# A nanobody against the KH-like domain of Der

A tryptophan on a helix is the most distinctive residue of this site on the KH-like domain of the GTPase Der from Parasynechococcus marenigrum. Its broad indole ring shares the surface with glutamates, small hydrophobic side chains and neighbouring loops. The binder is a nanobody of 115 residues. All structures and changes in binding described here are computational predictions, not measurements.

Target sequence: RRVSTSVVNEVLKEALSWRSPPTTRGGRQGRLYYGTQVASRPPSFTLFVNDPKLFGDTYRRYVERQIREGLGFDGTPVKLYWRGKQ

Starting nanobody: QVQLVESGGGLVQAGGSLRLSCAASGFTHRIYIMAWYRQAPGKEREWVAAIFTGTGRTKYADSVKGRFTISRDNAKNTVYLQMNSLKPEDTAVYYCYVLADSSYWGQGTQVTVSA

The predicted pose of the binder on its target:
Amino acid sequence: RRVSTSVVNEVLKEALSWRSPPTTRGGRQGRLYYGTQVASRPPSFTLFVNDPKLFGDTYRRYVERQIREGLGFDGTPVKLYWRGKQ
Amino acid sequence: QVQLVESGGGLVQAGGSLRLSCAASGFTHRIYIMAWYRQAPGKEREWVAAIFTGTGRTKYADSVKGRFTISRDNAKNTVYLQMNSLKPEDTAVYYCYVLADSSYWGQGTQVTVSA
Repeated sequence: RRVSTSVVNEVLKEALSWRSPPTTRGGRQGRLYYGTQVASRPPSFTLFVNDPKLFGDTYRRYVERQIREGLGFDGTPVKLYWRGKQ
Repeated sequence: QVQLVESGGGLVQAGGSLRLSCAASGFTHRIYIMAWYRQAPGKEREWVAAIFTGTGRTKYADSVKGRFTISRDNAKNTVYLQMNSLKPEDTAVYYCYVLADSSYWGQGTQVTVSA
């Protein structure tokens, strides 16, 4: 199943509003610019961020869960690819 | 044609309760999220509570946890917000939100909590 980029980004916007990425000791915080679905078997999404290193494993699992639940992929593995802006 | 019909707002004394309803009709696409937002005068609209339609899982803003409960009636596509222990700080226009093929917003219902 393929989900439109606009719906993907609304779920991501809500997920970040519900729980912001943690701020590092240096005061830097992850920023997510947008995401899009890049595959459907399994559902796979690329998330474009300022710096993937700012998104730790715990936060990545949180976002993965919000995408799975918010886009209706419960019981389906989803893959997230975290890309820095180039 | 998509419609979101909100009801249940009003004036209530601090400590009181209100129950908001939002009936969603005319949707031909899957509904993913139903939620409530609020906007107080001079402030940005803020998220209050959400429910995922697939799992029934709920989430709440910290300011309302333990006082507000979001629920839905799957058969009627209606979402509710039970608001207990209301405070003057809860005074706002409350908006119903539905995520389906796009974002849909209700027109809002006023909740006023007097001291």

Numbering runs sequentially along each chain and follows no antibody scheme. In the starting model, the nanobody's framework Trp47 and its CDR2 residues Ala50, Phe52 and Lys59 gather around the target's Trp18. Tyr32 of CDR1 lies against the target's Val7, Gly70 and Leu71, framework Tyr37 hydrogen bonds to Glu14, and Leu99 of CDR3 rests on Glu10.

Every substitution is in the nanobody. Each variant is made from, and compared with, the best design so far, called the parent.

## p.Phe52Ile/p.Arg57Ser/p.Ser103Ala

Predicted affinity is higher with these three substitutions. In CDR2, Ile52 keeps the phenylalanine's contacts with the target's Trp18 and Glu69 but loses Gly70. Ser57 gives up a salt bridge to Glu69, while also removing a positive charge from beside the target's Arg65. In CDR3, Ala103 replaces a hydrogen bond to Glu10 with simple packing.

Other nanobody residues adjust: Ile33 reaches Trp18, Thr55 meets Glu69, Tyr97 hydrogen bonds to Glu10, and Tyr32 leaves Gly70. Relief of charge repulsion may contribute, but the effects cannot be separated. This variant becomes the parent.

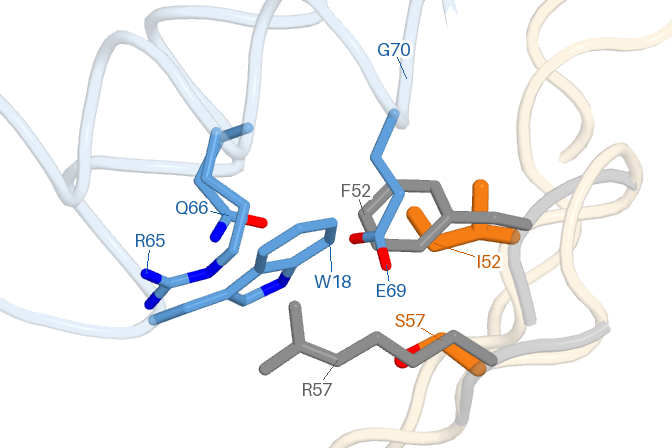
Substitutions p.Phe52Ile and p.Arg57Ser, with old side chains in gray, new ones in orange, and the target's Trp18, Arg65, Gln66, Glu69 and Gly70 in blue. Dashes in these pictures mark polar contacts in a single prediction; the description keeps to bonds found in a majority of the models.

## p.Ile52Leu/p.Thr55Asn/p.Tyr97Trp/p.Asp101Glu

Together, these substitutions give a higher predicted affinity. Leu52 stays against the target's Glu69, although in this model both it and the nanobody's Ile33 lose Trp18. Asn55 shifts that position's contact from Glu69 to the target's Asp74. In CDR3, Trp97 keeps the tyrosine's packing against Glu14 without its hydrogen bond to Glu10, and Glu101 only grazes the target's Ser6 and Val7.

A larger ring may cover the Glu14 side chain better, but the contacts offer no clear explanation. All four substitutions are carried forward.

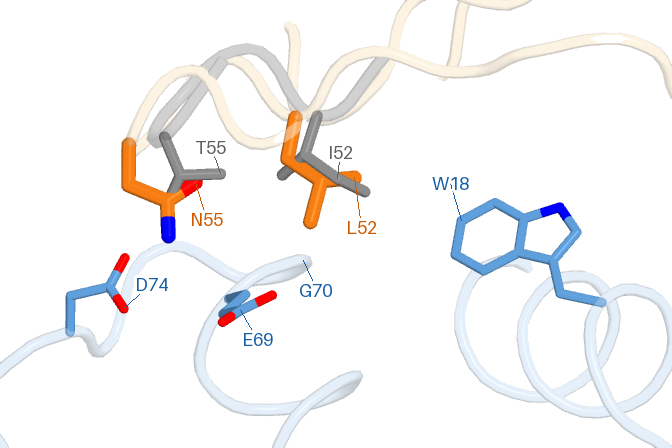
Substitutions p.Ile52Leu and p.Thr55Asn with the target's Trp18, Glu69, Gly70 and Asp74.

## p.Ala50Val/p.Ser57Arg

This CDR2 pair lowers predicted affinity. Val50 touches the target's Trp18 as alanine did, so its extra bulk finds no new partner. Arg57 restores the salt bridge to Glu69 but also lies against the target's Arg65. Either crowding at the tryptophan or repulsion between the arginines could be responsible. The parent is retained.

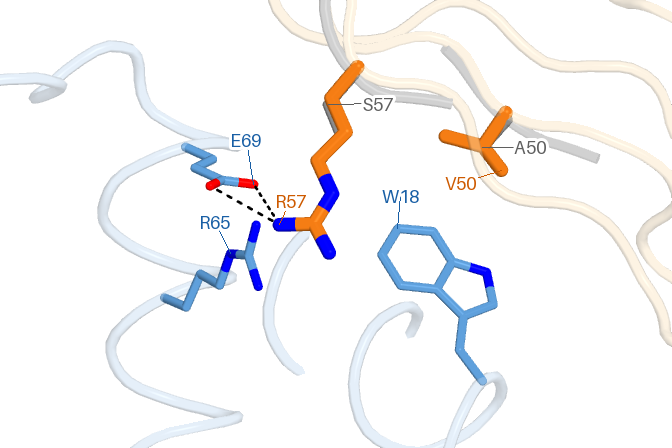
Substitutions p.Ser57Arg and p.Ala50Val with the target's Trp18, Arg65 and Glu69.

## p.Leu52Ile/p.Ser57Glu/p.Leu99Ile

Predicted affinity is much lower for this variant, and no reliable complex is modelled. In the parent, Leu52 and, faintly, Ser57 touch the target's Glu69, while Leu99 lies against Glu10. Ile52 was accommodated earlier, so suspicion falls more on a new negative charge near Glu69 or on the altered branching at position 99. None of the three is kept.

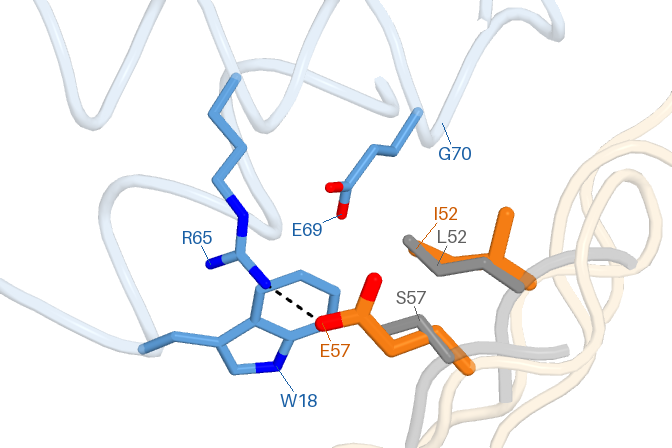
Substitutions p.Leu52Ile and p.Ser57Glu with the target's Trp18, Arg65, Glu69 and Gly70.

## p.Gly54Lys

Lysine at this CDR2 position makes predicted affinity much lower. Gly54 only brushes the target's Asp74, whereas Lys54 lies against Gly72 and hydrogen bonds to its backbone. The nanobody's Ala103 also closes on Glu10. These added contacts do not explain the loss; perhaps a long, charged side chain is costly to fit against the target's loop. Glycine stays in the parent.

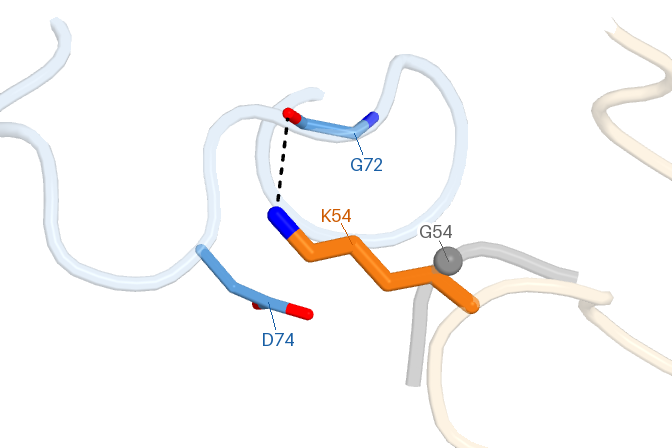
Substitution p.Gly54Lys with the target's Gly72 and Asp74.

## p.Ala103Ile

With isoleucine here in CDR3, predicted affinity is higher. Ala103 scarcely reaches the target's Glu10 in the parent, but Ile103 sits against it. Glutamate has nonpolar methylene groups beneath its charged tip, and a larger aliphatic side chain plausibly covers them better. The gain belongs to this single substitution, which is carried forward.

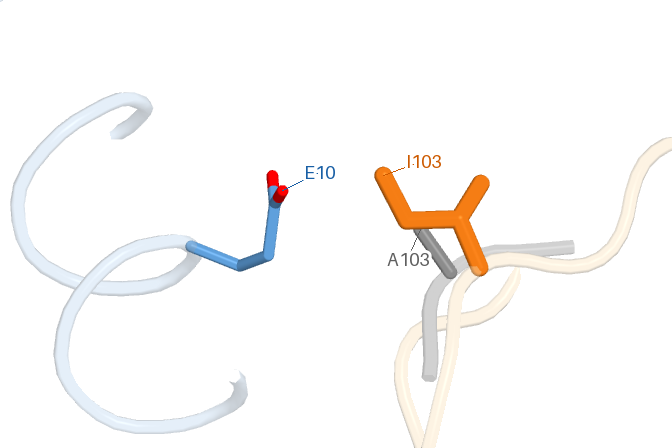
Substitution p.Ala103Ile with the target's Glu10.

## p.Tyr32Gly/p.Ile33Ser/p.Leu52Trp/p.Leu99Met

These four substitutions leave predicted affinity far lower, with no dependable binding geometry. In the parent, Tyr32 covers the target's Val7 and Leu71, and Ile33 lies at the edge of Val11 and Trp18. Leu52 now contacts Trp18, Glu69 and Gly70, and Leu99 meets Glu10. The variant strips nonpolar surface from CDR1 while adding bulk to CDR2, and either could disrupt the fit. The parent stands.

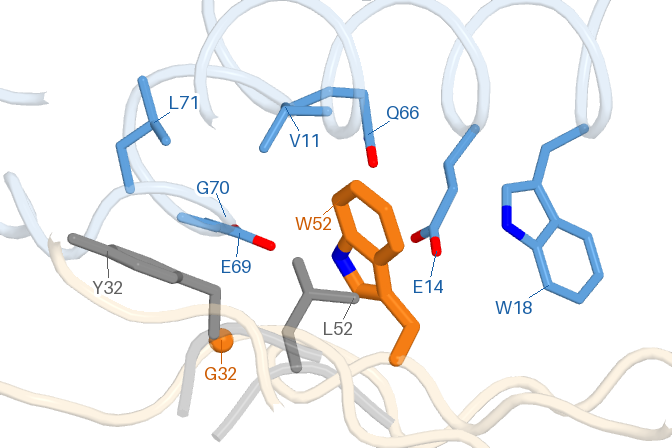
Substitutions p.Leu52Trp and p.Tyr32Gly amid target residues including Trp18, Glu69, Gly70 and Leu71.

## p.Ala100Ser

Predicted affinity is essentially unchanged by serine at this CDR3 position. Both alanine and serine make only glancing contact with the target's Val7, and the added hydroxyl finds no partner on the target. The position appears peripheral, and alanine is retained.

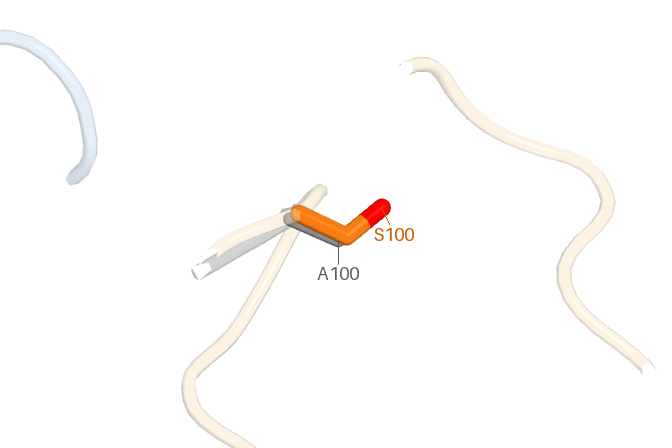
Substitution p.Ala100Ser, with no target residue near enough to be drawn.

## p.Ser57Asn

The asparagine variant has a lower predicted affinity. Asn57 forms a hydrogen bond to the target's Glu69, which serine hardly reaches, but the nanobody's Leu52 loses contact with Trp18. In this parent, an exposed hydrogen bond may be poor compensation for lost hydrophobic packing. Serine stays.

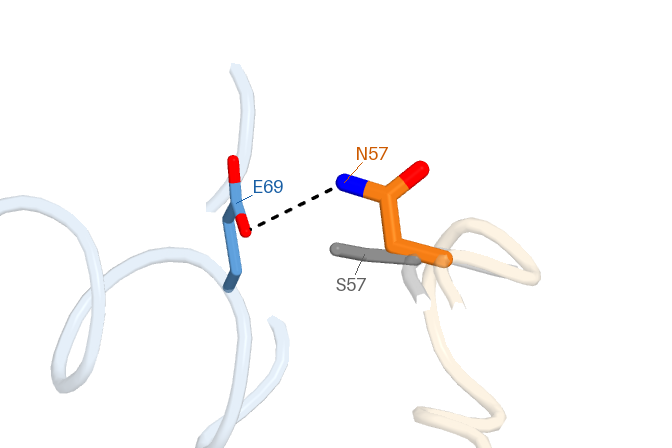
Substitution p.Ser57Asn with the target's Glu69.

## p.Tyr32Lys/p.Asn55Phe/p.Lys59Asn

Much lower predicted affinity follows from this combination, and the model cannot place the nanobody with confidence. In the parent, Tyr32 covers the target's Val7 and Leu71, Asn55 rests against Glu69, and Lys59 both lies along Trp18 and hydrogen bonds to Gln66. Lys32 would bring charge to a hydrophobic patch, Phe55 would put a ring among acidic residues, and Asn59 may be too short for lysine's double role. The variant is set aside.

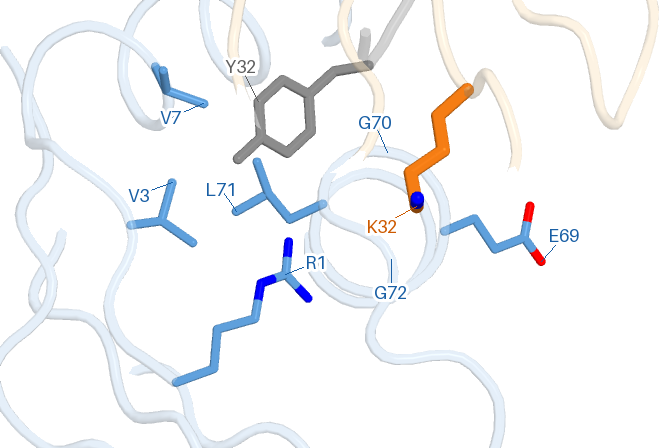
Substitution p.Tyr32Lys with target residues including Arg1, Val3, Val7 and Leu71.

## p.Arg30Pro

Proline at this CDR1 position gives a much lower predicted affinity. Arg30 sits near the like charge of the target's Arg1, while Pro30 makes no lasting contact with the target. The nanobody's Asn55 gains packing and a hydrogen bond with Asp74. These changes look favorable and do not account for the result. Proline restricts the backbone and may disturb the loop that presents Tyr32. Arginine is kept.

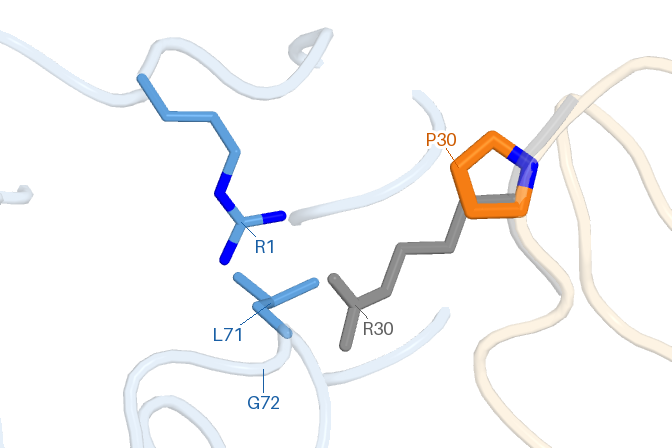
Substitution p.Arg30Pro with the target's Arg1, Leu71 and Gly72.

## p.Arg30Trp/p.Gly54Asn/p.Leu99Tyr

For this variant, predicted affinity is far lower and the docking is uncertain. The parent has Arg30 near the target's Arg1, Gly54 just reaching Asp74, and Leu99 against Glu10. Each replacement is bulkier, and tyrosine in particular might not fit where leucine meets the helix, but no single cause can be identified. The parent is unchanged.

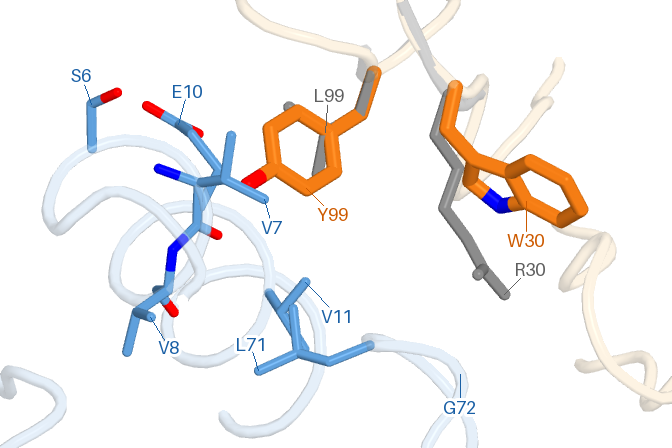
Substitutions p.Leu99Tyr and p.Arg30Trp, laid onto the parent's pose, with target residues including Val7, Glu10, Val11 and Leu71.

## p.Thr53Ala/p.Gly54Ala

Two alanines in CDR2 yield a higher predicted affinity. Neither threonine nor alanine at position 53 engages the target consistently. Ala54 lightly touches the target's Glu69 and Gly72, where glycine brushed Asp74, and the nanobody's Asn55 moves off Glu69. Such modest contact changes explain little. The pair may instead favor a suitable loop shape, with a methyl group small enough to fit at position 54. Both are carried forward.

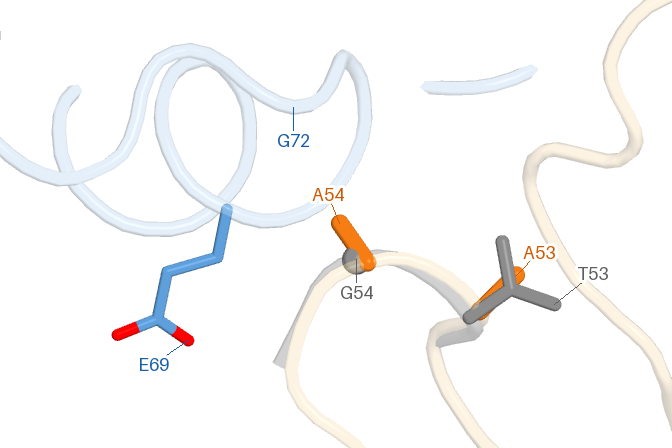
Substitutions p.Gly54Ala and p.Thr53Ala with the target's Glu69 and Gly72.

## p.Ala53Thr/p.Asn55Thr/p.Ser57Arg/p.Trp97Tyr

Restoring these four starting residues makes predicted affinity much lower. Position 53 remains away from the target. Thr55 trades asparagine's hydrogen bond to the target's Asp74 for packing against Glu69. Arg57 again forms its salt bridge to Glu69 at the price of approaching Arg65. Tyr97 only skims Glu10 and Glu14, whereas tryptophan lay against Glu14. Several small losses may be adding up, and the parent is retained.

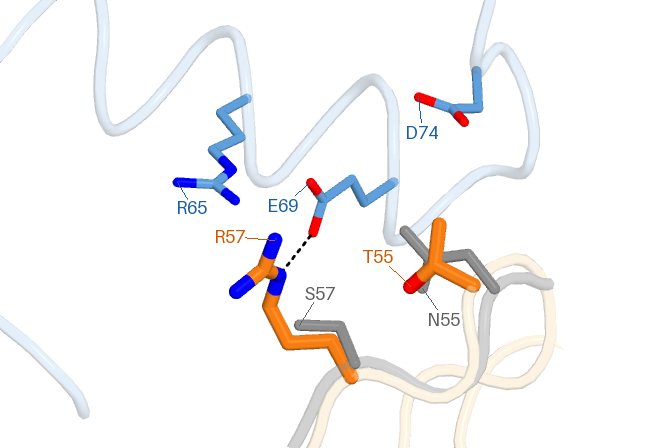
Substitutions p.Asn55Thr and p.Ser57Arg with the target's Arg65, Glu69 and Asp74.

## p.Asn55Asp/p.Ser57Thr/p.Trp97Leu

Predicted affinity is far lower with this set, for which no trustworthy pose emerges. Asn55 in the parent hydrogen bonds to the target's Asp74; aspartate would replace its amide with a repelling charge. Leu97 would offer Glu14 less surface than tryptophan does, and Thr57 adds a branch near Glu69. These are possible causes only, and none of the substitutions is adopted.

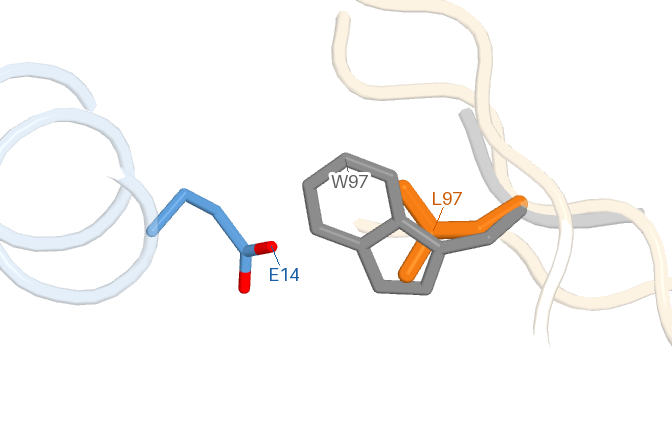
Substitution p.Trp97Leu, laid onto the parent's pose, with the target's Glu14.

## p.His29Ser/p.Ser57Asn/p.Ala100Ser

This combination leaves predicted affinity about the same. Position 29 in CDR1 has no persistent target contact with either residue, and Ser100, like alanine, just grazes the target's Val7. Asn57 again hydrogen bonds to Glu69, this time without the nanobody's Leu52 losing contact with Trp18. Its earlier cost therefore seems to depend on context, and in neither case does the variant with the extra bond come out ahead. The parent is kept.

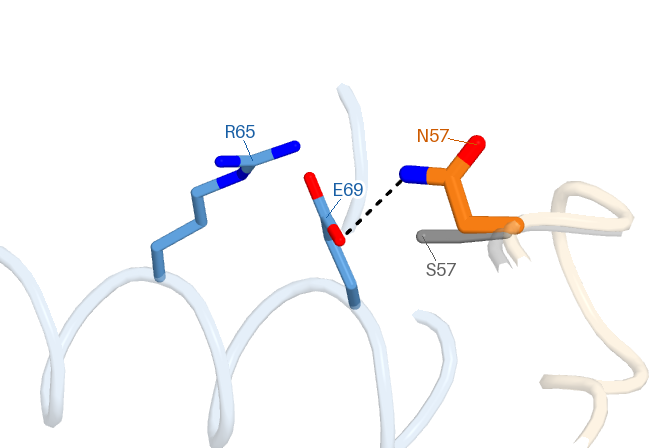
Substitution p.Ser57Asn with the target's Arg65 and Glu69.

## p.Ile33Phe/p.Ala54Tyr/p.Leu99Asn

The outcome of these substitutions is a much lower predicted affinity, without a convincing model of the complex. The parent's Ile33 fits against the target's Glu14 and Trp18, Ala54 skirts Glu69 and Gly72, and Leu99 lies on Glu10. Aromatic rings may overfill the first two sites, while asparagine removes nonpolar surface from the third. The variant is discarded.

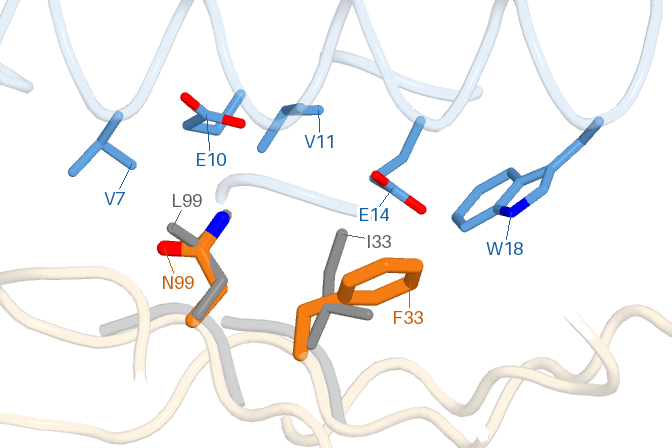
Substitutions p.Ile33Phe and p.Leu99Asn, laid onto the parent's pose, with the target's Val7, Glu10, Val11, Glu14 and Trp18.

## p.Tyr32Asn/p.Ile103Trp

With this pair, predicted affinity is far lower and the nanobody's placement is unresolved. Asparagine is unlikely to cover the target's Val7 and Leu71 as the tyrosine ring does. Tryptophan may exceed the space that Ile103 occupies beside Glu10. Either could explain the loss, and both parental residues stay.

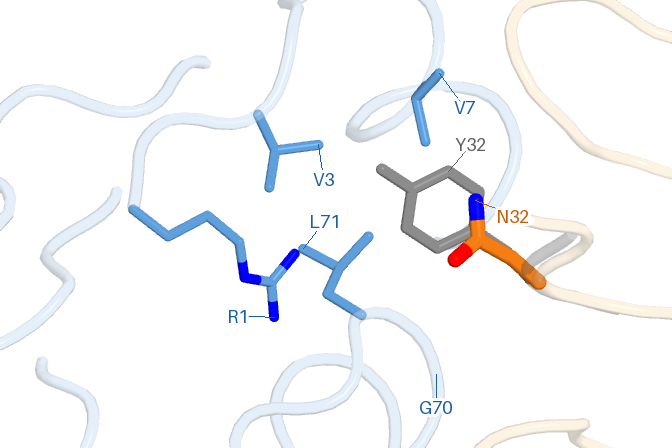
Substitution p.Tyr32Asn, laid onto the parent's pose, with the target's Arg1, Val3, Val7, Gly70 and Leu71.

## p.Ala50Phe

Phenylalanine at position 50 makes predicted affinity much lower, and no credible complex is found. The parent's Ala50 already touches the target's Trp18, alongside the nanobody's Trp47, Leu52 and Lys59. There is probably no room for another ring, a reading consistent with the earlier variant containing Val50. Alanine is retained.

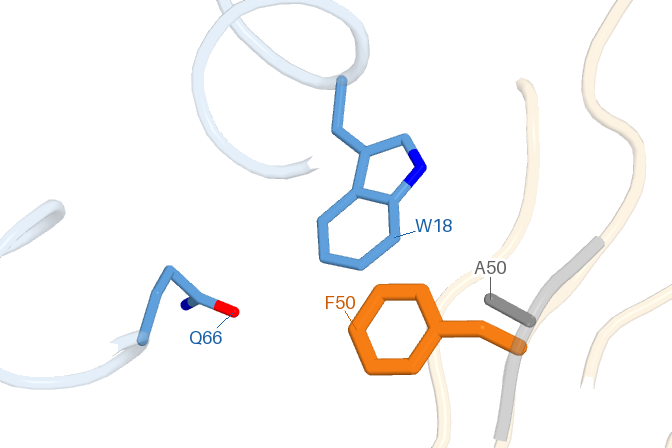
Substitution p.Ala50Phe with the target's Trp18 and Gln66.

## The final design and what the target wants

The best design is the parent established by p.Thr53Ala/p.Gly54Ala. Relative to the start, it carries p.Phe52Leu/p.Thr53Ala/p.Gly54Ala/p.Thr55Asn/p.Arg57Ser/p.Tyr97Trp/p.Asp101Glu/p.Ser103Ile. Its predicted affinity is much higher, and its interface is modelled with confidence.

Final nanobody: QVQLVESGGGLVQAGGSLRLSCAASGFTHRIYIMAWYRQAPGKEREWVAAILAANGSTKYADSVKGRFTISRDNAKNTVYLQMNSLKPEDTAVYYCWVLAESIYWGQGTQVTVSA

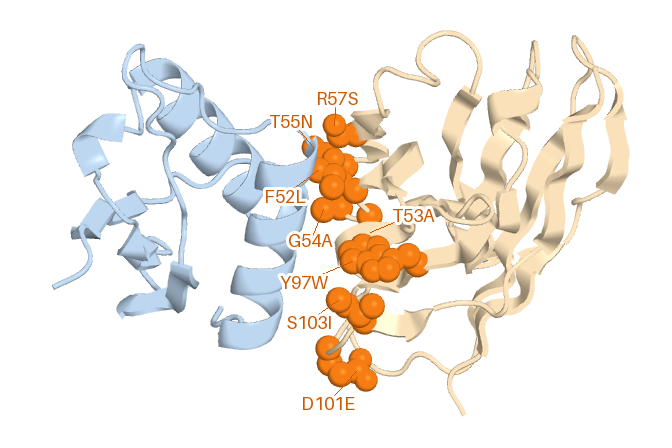
The whole final complex, with the target in pale blue, the nanobody in pale orange, and side chains that differ from the start as orange spheres.

The predictions favor a close-fitting, largely nonpolar cradle for the target's Trp18, built from the nanobody's Ile33, Trp47, Leu52 and the chain of Lys59, with a small residue at position 50. Along the same helix, they favor covering the glutamates: Trp97 against Glu14, and the aliphatic Leu99 and Ile103 against Glu10. The target's Val7 and Leu71 appear to suit the ring of Tyr32. Every variant replacing Tyr32 or Leu99 has much lower predicted affinity, although each also carries other substitutions.

Hydrogen bonds complete the modelled interface, from the nanobody's Tyr37 to Glu14, Lys59 to Gln66, and Asn55 to Asp74. Facing the target's Glu69 to Asp74 stretch, the predictions favor small or neutral residues, with alanine at 53 and 54, asparagine at 55 and serine at 57.

They disfavor bulk at positions 50 and 54 and proline at 30 and, less certainly, arginine at 57 or new acidic residues facing Glu69 and Asp74. On this surface, good fit appears to count for more than an additional salt bridge or hydrogen bond.